Mutating a minibinder against HypA

The target is the hydrogenase maturation nickel metallochaperone HypA, or possibly one domain of it: MHDGCAGSFENGQQVVDKIRMMGFAEQLMPMPLEIECHGCKETFTMEEFEGHCPKCDMVHGVTPCHAFDPNNIMAAGIGY

The starting design is a 92-residue minibinder: STKMTIVQRAFRELVLRHRKHIAAVAAGASRAEKRAMARDVERLLDDLIRELRRARARMKRPDVSPETFEEQPDWMRGMTEGFIRHIMRMNQ

The site is mostly loop, with a target helix contributing Lys18, Met21 and Met22. The target's loops offer exposed backbone and a spread of nonpolar side chains, including Phe24, Leu28, Pro30, Met31, Phe49, Pro64 and Phe68. The binder lays its first and third helices across them. All structures and binding effects here are computed, and none is measured. Each round mutates the best design so far, which we call the parent.

Round 1 makes M4R+H18M+W75Q. In the binder, loop residue Met4 grazes target Gln27, His18 on helix 1 rests on target Pro30, and Trp75 on helix 3 covers target Met22, Phe24 and Pro64. The predicted effect on affinity is strongly beneficial, and this becomes the parent. Arg4 makes no lasting contact and Met18 stays on Pro30. Gln75 keeps the tryptophan's partners and hydrogen bonds to the backbone of target Gly4 and Cys65. An amide suits exposed loop backbone, but the gain cannot be assigned to any one mutation.

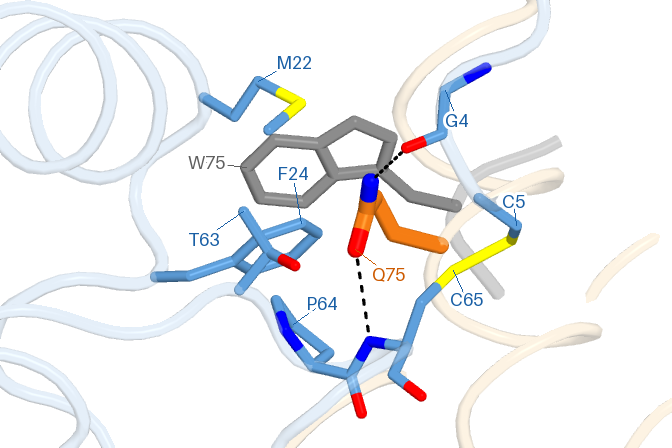
W75Q, with the old side chain gray, the new one orange, and target residues including Gly4, Met22, Phe24, Pro64 and Cys65 blue. In every panel, a dashed line is a polar contact in that particular model; some don't hold up in repeat predictions, and the text doesn't count them.

Round 2 makes R85P, at a helix 3 position with no stable hold on the target. Incorporating it is predicted to reduce affinity sharply, so the parent stays. The proline makes no contact either, but neighbouring binder His86 loses target Phe68. Proline lacks the amide hydrogen a helix needs, and probably distorts this stretch.

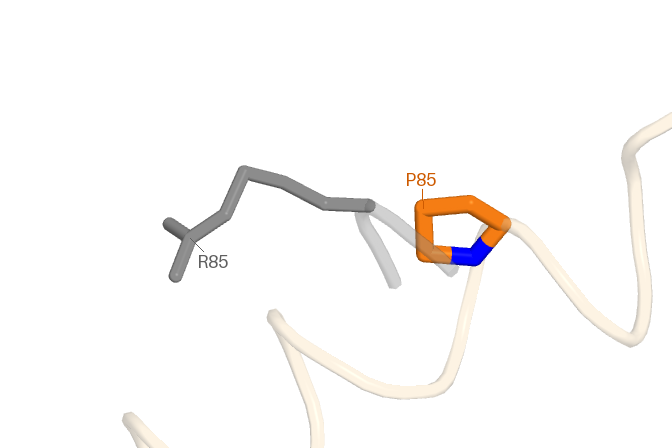
R85P, with no target residue near enough to draw.

Round 3 makes Q8F+V15F+M18Q along helix 1. Gln8 brushes target Gly23 and Gln27, Val15 sits against target Leu28 and Met29, and Met18 against target Pro30. Following these mutations, the binder is expected to bind much less tightly, and they are dropped. Both new rings meet target Gln27, and Gln18 keeps Pro30. Phe15 also reaches target Phe49, while binder Phe11 loses both Gln27 and Phe49, and binder Arg19 loses its salt bridge to target Glu47. Crowding by the larger residue at 15 is plausible, though not isolated.

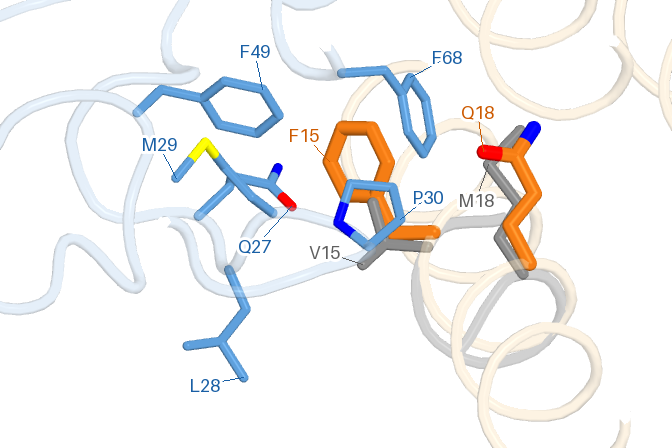
V15F+M18Q beside target Gln27, Leu28, Met29, Pro30 and Phe49.

Round 4 makes Q8L+E71W+Q72F. Gln8 is only lightly engaged, while on helix 3 Glu71 forms a salt bridge with target Lys18, and Gln72 touches target Met22 and Phe24, bonding to the former's backbone. In the model, the variant engages the target about as tightly as the parent, which is retained. Leu8, Trp71 and Phe72 all reach target Phe24, and Trp71 bonds to the backbone of target Asp3. The new contacts may simply offset the polar ones given up.

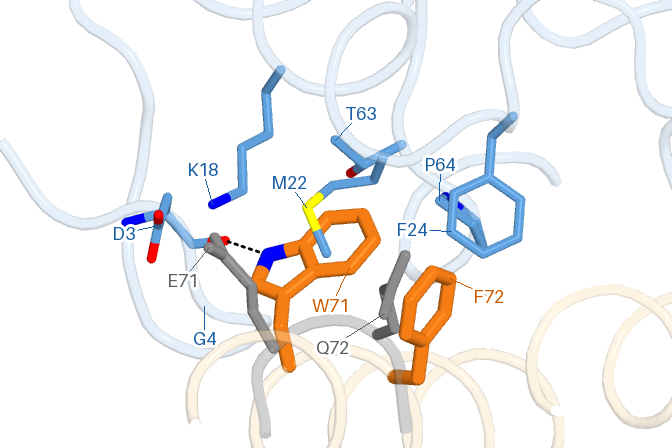
E71W+Q72F with target Asp3, Lys18, Met22 and Phe24.

Round 5 makes P73L in helix 3, where the proline has no regular target partner. When it is introduced, predicted binding improves, and this is the new parent. Leu73 has no partner either, but binder Val7 now meets target Phe24 and binder Gln8 bonds to the backbone of target Gly23, although the Arg19 salt bridge to target Glu47 goes. Removing a proline may steady the helix and let the binder seat better.

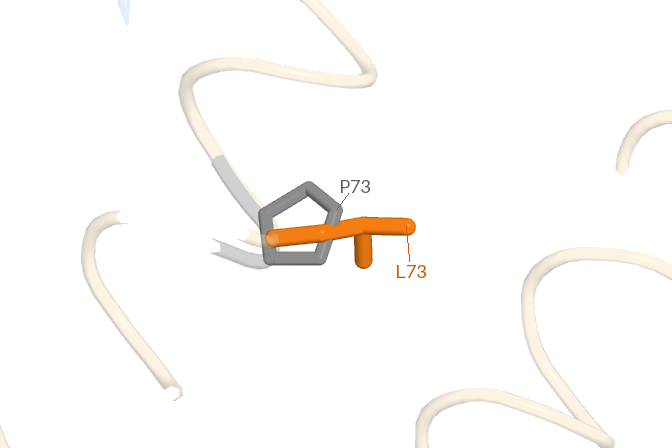
P73L, with no target residue within drawing range.

Round 6 makes E71I, removing the binder's salt bridge to target Lys18. With it applied, binding is expected to be maintained, and the parent stays. Ile71 leans on target Met22, and binder Thr68 finds target Met21. The salt bridge seems replaceable, as solvent-exposed ion pairs often are.

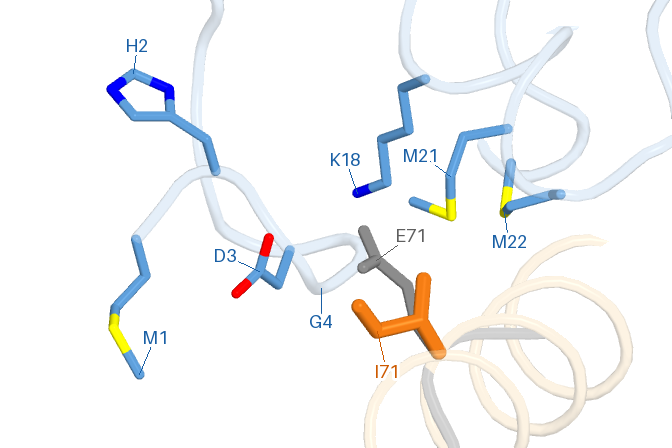
E71I near target Lys18, Met21 and Met22.

Round 7 makes F11R on helix 1, where the ring lies among target Phe24, Gln27, Phe49 and Pro64. The computed effect on affinity is detrimental, so Phe11 stays. Arg11 hydrogen bonds to target Gln27 and the backbone of Met22 and Gly23, and still touches Phe24, but it leaves Phe49 and Pro64. The new bonds probably cannot repay the cost of putting a charge in a greasy hollow.

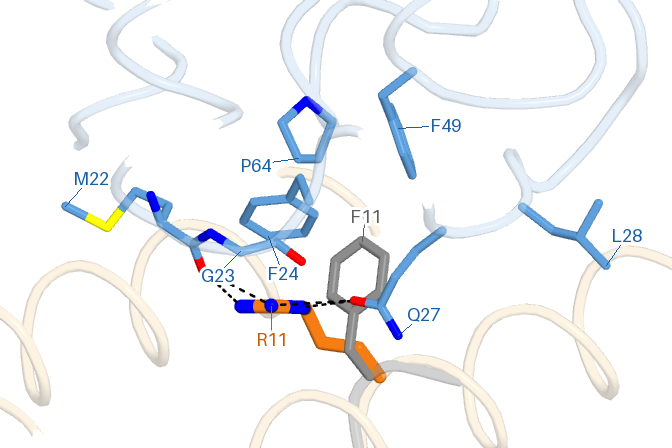
F11R among target Met22, Gly23, Phe24, Gln27, Phe49 and Pro64.

Round 8 makes Q75M. The glutamine lies against target Met22, Pro64 and Cys65, and bonds to the Cys65 backbone. Incorporating methionine is predicted to leave affinity much as it is, and it is not kept. Met75 gives up that bond and nestles against target Cys5, Lys18, Met22, Phe24 and Pro64, so nonpolar contact apparently serves as well here.

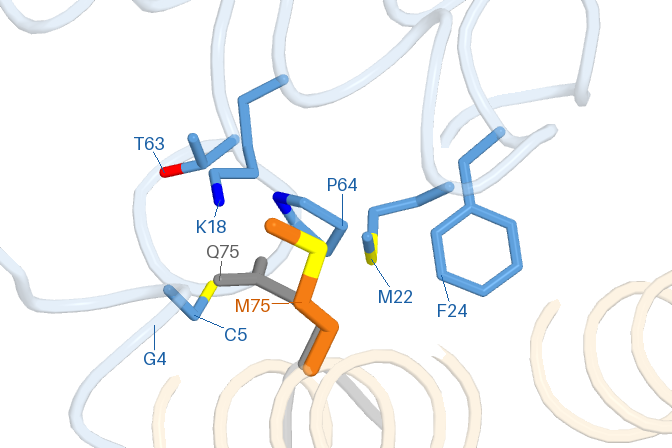
Q75M with target Cys5, Lys18, Met22, Phe24 and Pro64.

Round 9 makes F11L, again replacing the ring between target Phe24, Gln27, Phe49 and Pro64. Following this mutation, the binder is expected to bind about as tightly as the parent, which stays. Leu11 holds only Phe24 and Gln27, while binder Met79 picks up target Phe49. Set beside the arginine result, this suggests that nonpolar character matters more at 11 than the ring itself.

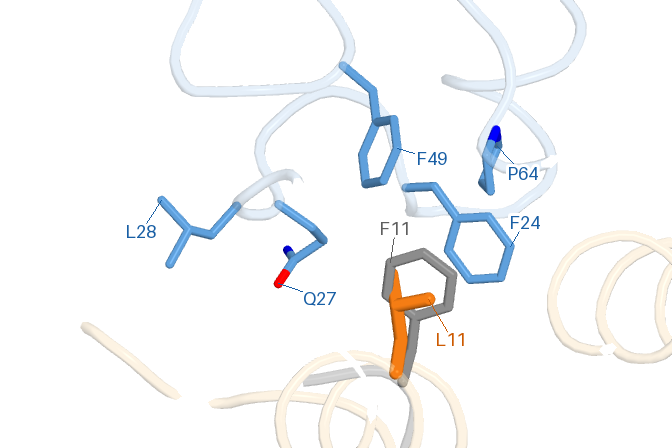
F11L among target Phe24, Gln27, Phe49 and Pro64.

Round 10 makes E71W+M79K+G82Y on helix 3. Glu71 pairs with target Lys18, Met79 lies against target Pro30, Pro64 and Phe68, and Gly82 just reaches Phe68. The variant is predicted to engage the target far less tightly than the parent and is discarded. It cannot be placed reliably, so there are no new contacts to read. Trp71 is tolerated in round 4, which points toward a buried charge at 79, added bulk at 82, or both.

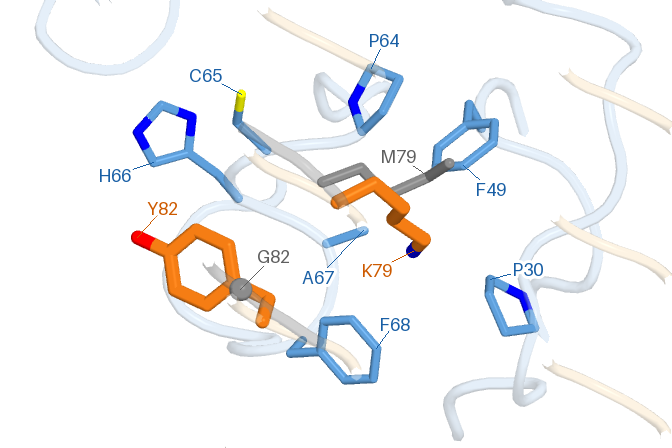
M79K+G82Y with target Pro30, Phe49, Pro64 and Phe68.

Round 11 makes R19K+I22V+E71D. Arg19 and Ile22 on helix 1 both touch target Pro30, Arg19 bonds to the backbone of target Met29, and Glu71 pairs with target Lys18. When these are introduced, modelled binding holds steady, and the parent is unchanged. Lys19 keeps Pro30 without the backbone bond, Val22 shifts to target Met31, and Asp71 bonds to target His2. These conservative swaps seem to be absorbed by small rearrangements.

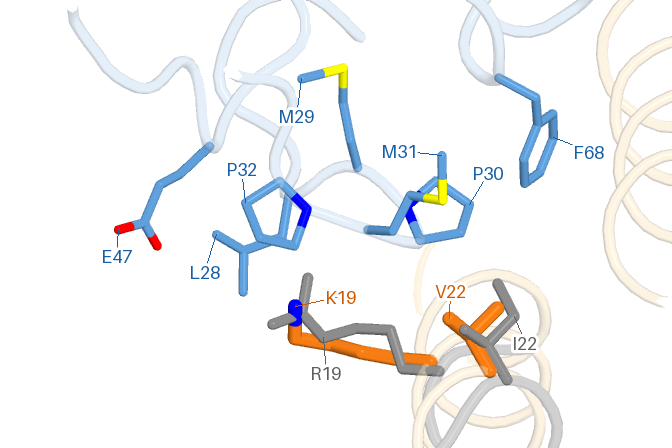
R19K+I22V beside target Met29, Pro30, Met31 and Glu47.

Round 12 makes F11L+E71Q+M79R. Phe11 occupies the hollow by target Phe24 and Phe49, Glu71 faces target Lys18, and Met79 spans target Pro30, Pro64 and Phe68. With these applied, predicted binding is greatly reduced, and the parent stays. No dependable binding arrangement emerges. Since Leu11 is tolerated alone and position 71 accepts varied residues, the likeliest cause is a positive charge at 79 against nonpolar target surface.

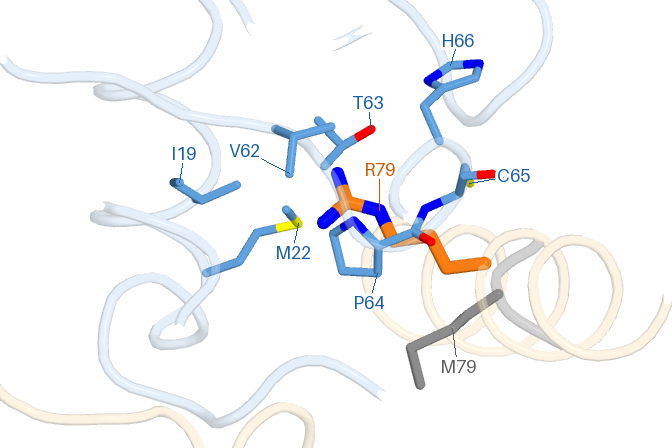
M79R, laid onto the parent's pose, with target Ile19, Met22, Thr63 and Pro64.

Round 13 makes R89K near the end of helix 3, where the arginine has no persistent contact. No effect on affinity is expected, and the mutation is not carried forward. Lys89 is likewise free of the target, and preserving the charge probably leaves little to change.

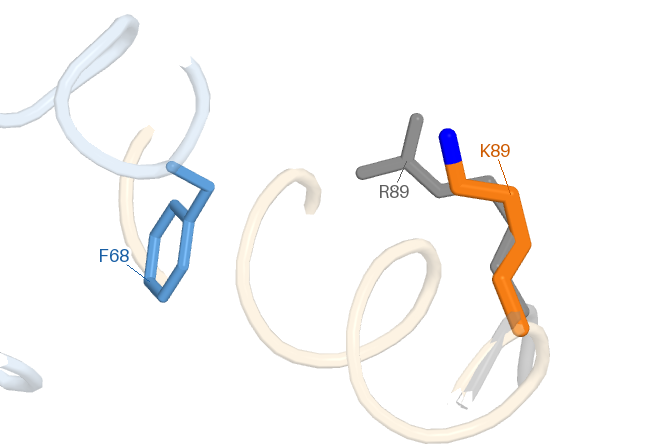
R89K with target Phe68.

Round 14 makes R35L+E42R+K60E, the first two on helix 2 and the third in a loop, none engaged with the target. Incorporating them is not predicted to alter affinity, so the parent stays. The replacements also stay clear of the interface, presumably why even charge reversals pass unnoticed.

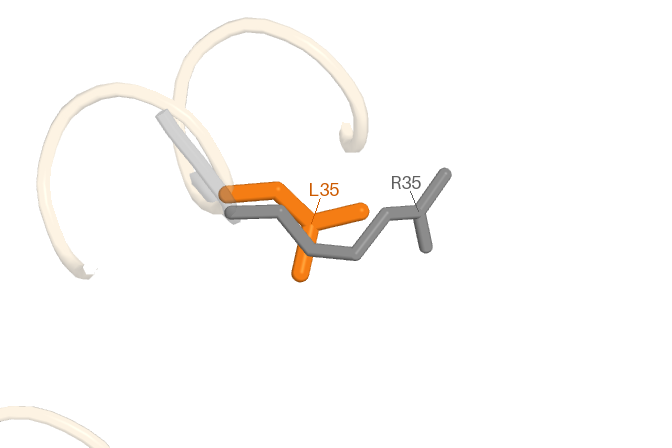
R35L, with no target residue close enough to show.

Round 15 makes R12I+R19L+D74I. Arg12 on helix 1 skims target Gln27 and Leu28, while Arg19 and helix 3's Asp74 bond to the backbone of target Met29 and Cys5, respectively. Following these mutations, the binder is predicted to bind far less tightly, and they are dropped. Ile12 only grazes Gln27. Leu19 and Ile74 touch target Pro30 and Cys5 without hydrogen bonds, and binder Val7, Gln8 and Val15 each lose a contact. Stripping several polar groups at once may unseat helix 1, but the individual shares are unknown.

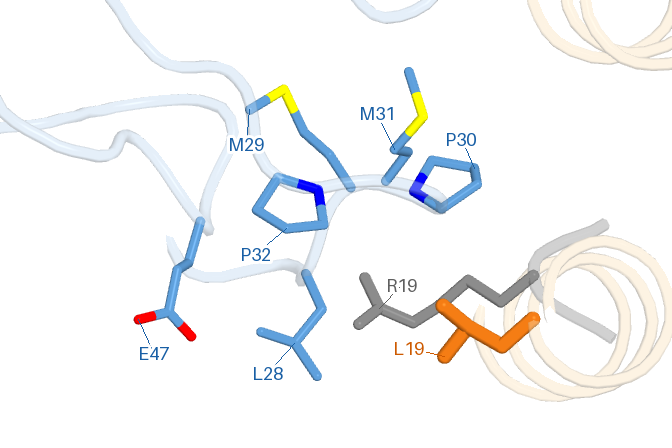
R19L beside target Leu28, Met29, Pro30 and Glu47.

Round 16 makes H86Y on helix 3, where the histidine rests on target Met31 and Phe68. The binder bearing it engages the target about as tightly as the parent in the model, and His86 stays. Tyr86 has the same partners, so either flat ring appears adequate.

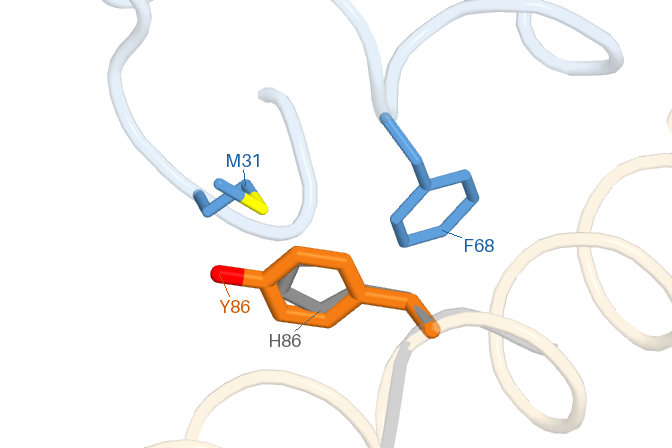
H86Y against target Met31 and Phe68.

Round 17 makes I6L+P66E+Q75W. Ile6 on helix 1 and Pro66 on helix 3 lack steady partners, while Gln75 contacts target Met22, Pro64 and Cys65. When these enter the parent, computed binding holds steady, and they are not kept. Leu6 and Glu66 stay off the target, and Trp75 spreads over a patch including target Cys5, Ile19, Met22, Phe24 and Pro64. Restoring tryptophan without evident cost cautions against crediting the round 1 gain to Gln75 alone.

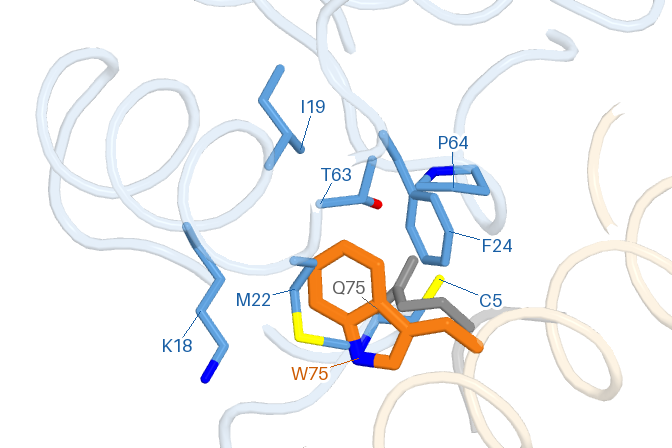
Q75W with target Cys5, Ile19, Met22, Phe24 and Pro64.

Round 18 makes K3L+R12K+R61K. Lys3 and Arg61 sit in binder loops without lasting contacts, and Arg12 lightly touches target Gln27 and Leu28. With these applied, binding is expected to be maintained, and the parent stays. Lys12 still grazes Gln27, and the other two remain unengaged. Binder Arg4 gains bonds to the backbone of target Arg20 and Met21, and the contacts do not explain why these bring no benefit.

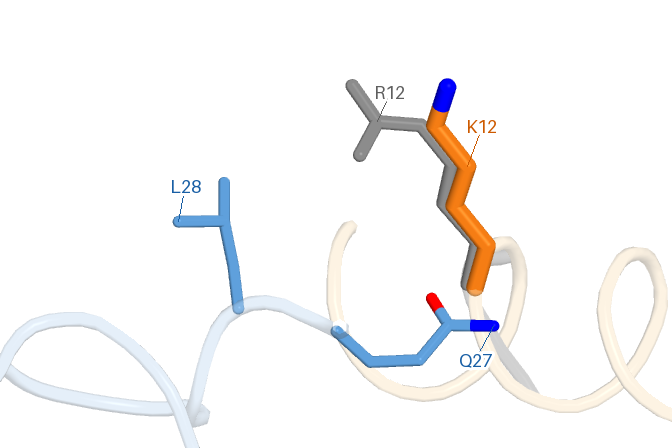
R12K near target Gln27 and Leu28.

Round 19 makes D74Q, replacing the aspartate that bonds to the backbone of target Cys5. The predicted effect on affinity is negligible, and Asp74 stays. Gln74 loses the bond and only brushes target Gly4, Cys5 and Cys65. That bond therefore seems dispensable, and its loss alone is unlikely to explain round 15.

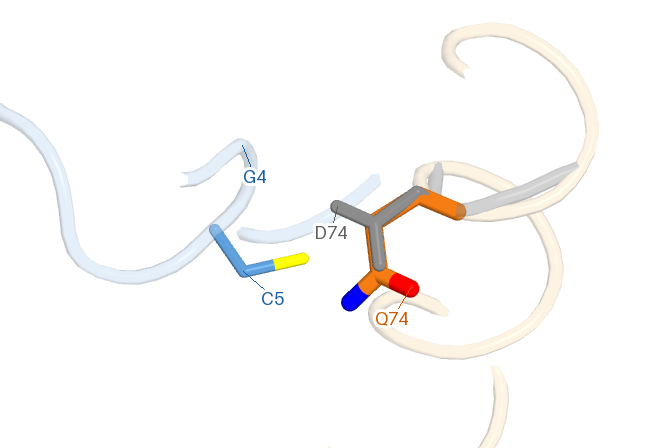
D74Q beside target Gly4 and Cys5.

The best design overall comes from round 5, carries M4R+H18M+P73L+W75Q, and is predicted to bind far better than the start, with a confidently modelled interface: STKRTIVQRAFRELVLRMRKHIAAVAAGASRAEKRAMARDVERLLDDLIRELRRARARMKRPDVSPETFEEQLDQMRGMTEGFIRHIMRMNQ

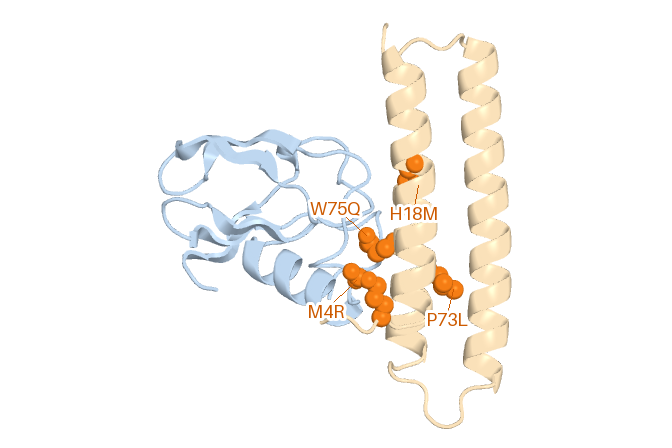
The final complex, with the target pale blue, the binder pale orange, and the side chains of M4R+H18M+P73L+W75Q as orange spheres.

The predictions favor a nonpolar core presented by two well-formed helices. Binder position 11 wants a hydrophobe, phenylalanine or leucine, against target Phe24. Met79 is best kept against target Pro30, Pro64 and Phe68, since both variants with a positive charge there fare very poorly, though each has other mutations. The compact Val15 and Met18 suit the surface around target Pro30, again judging from combined mutations, and histidine or tyrosine at 86 covers target Met31 and Phe68.

Around that core, the predictions allow more freedom. Binder position 75 takes glutamine, methionine or tryptophan, 71 does not need its salt bridge, and 12 and 19 accept arginine or lysine. Extra contacts at this rim do not reliably raise predicted affinity, whereas replacing the helix 3 proline at 73 with leucine does so without touching the target. The things to avoid are proline at 85, positive charge at 11 and probably 79, and turning 12, 19 and 74 hydrophobic together. Large rings at 15 and 82 are also suspect.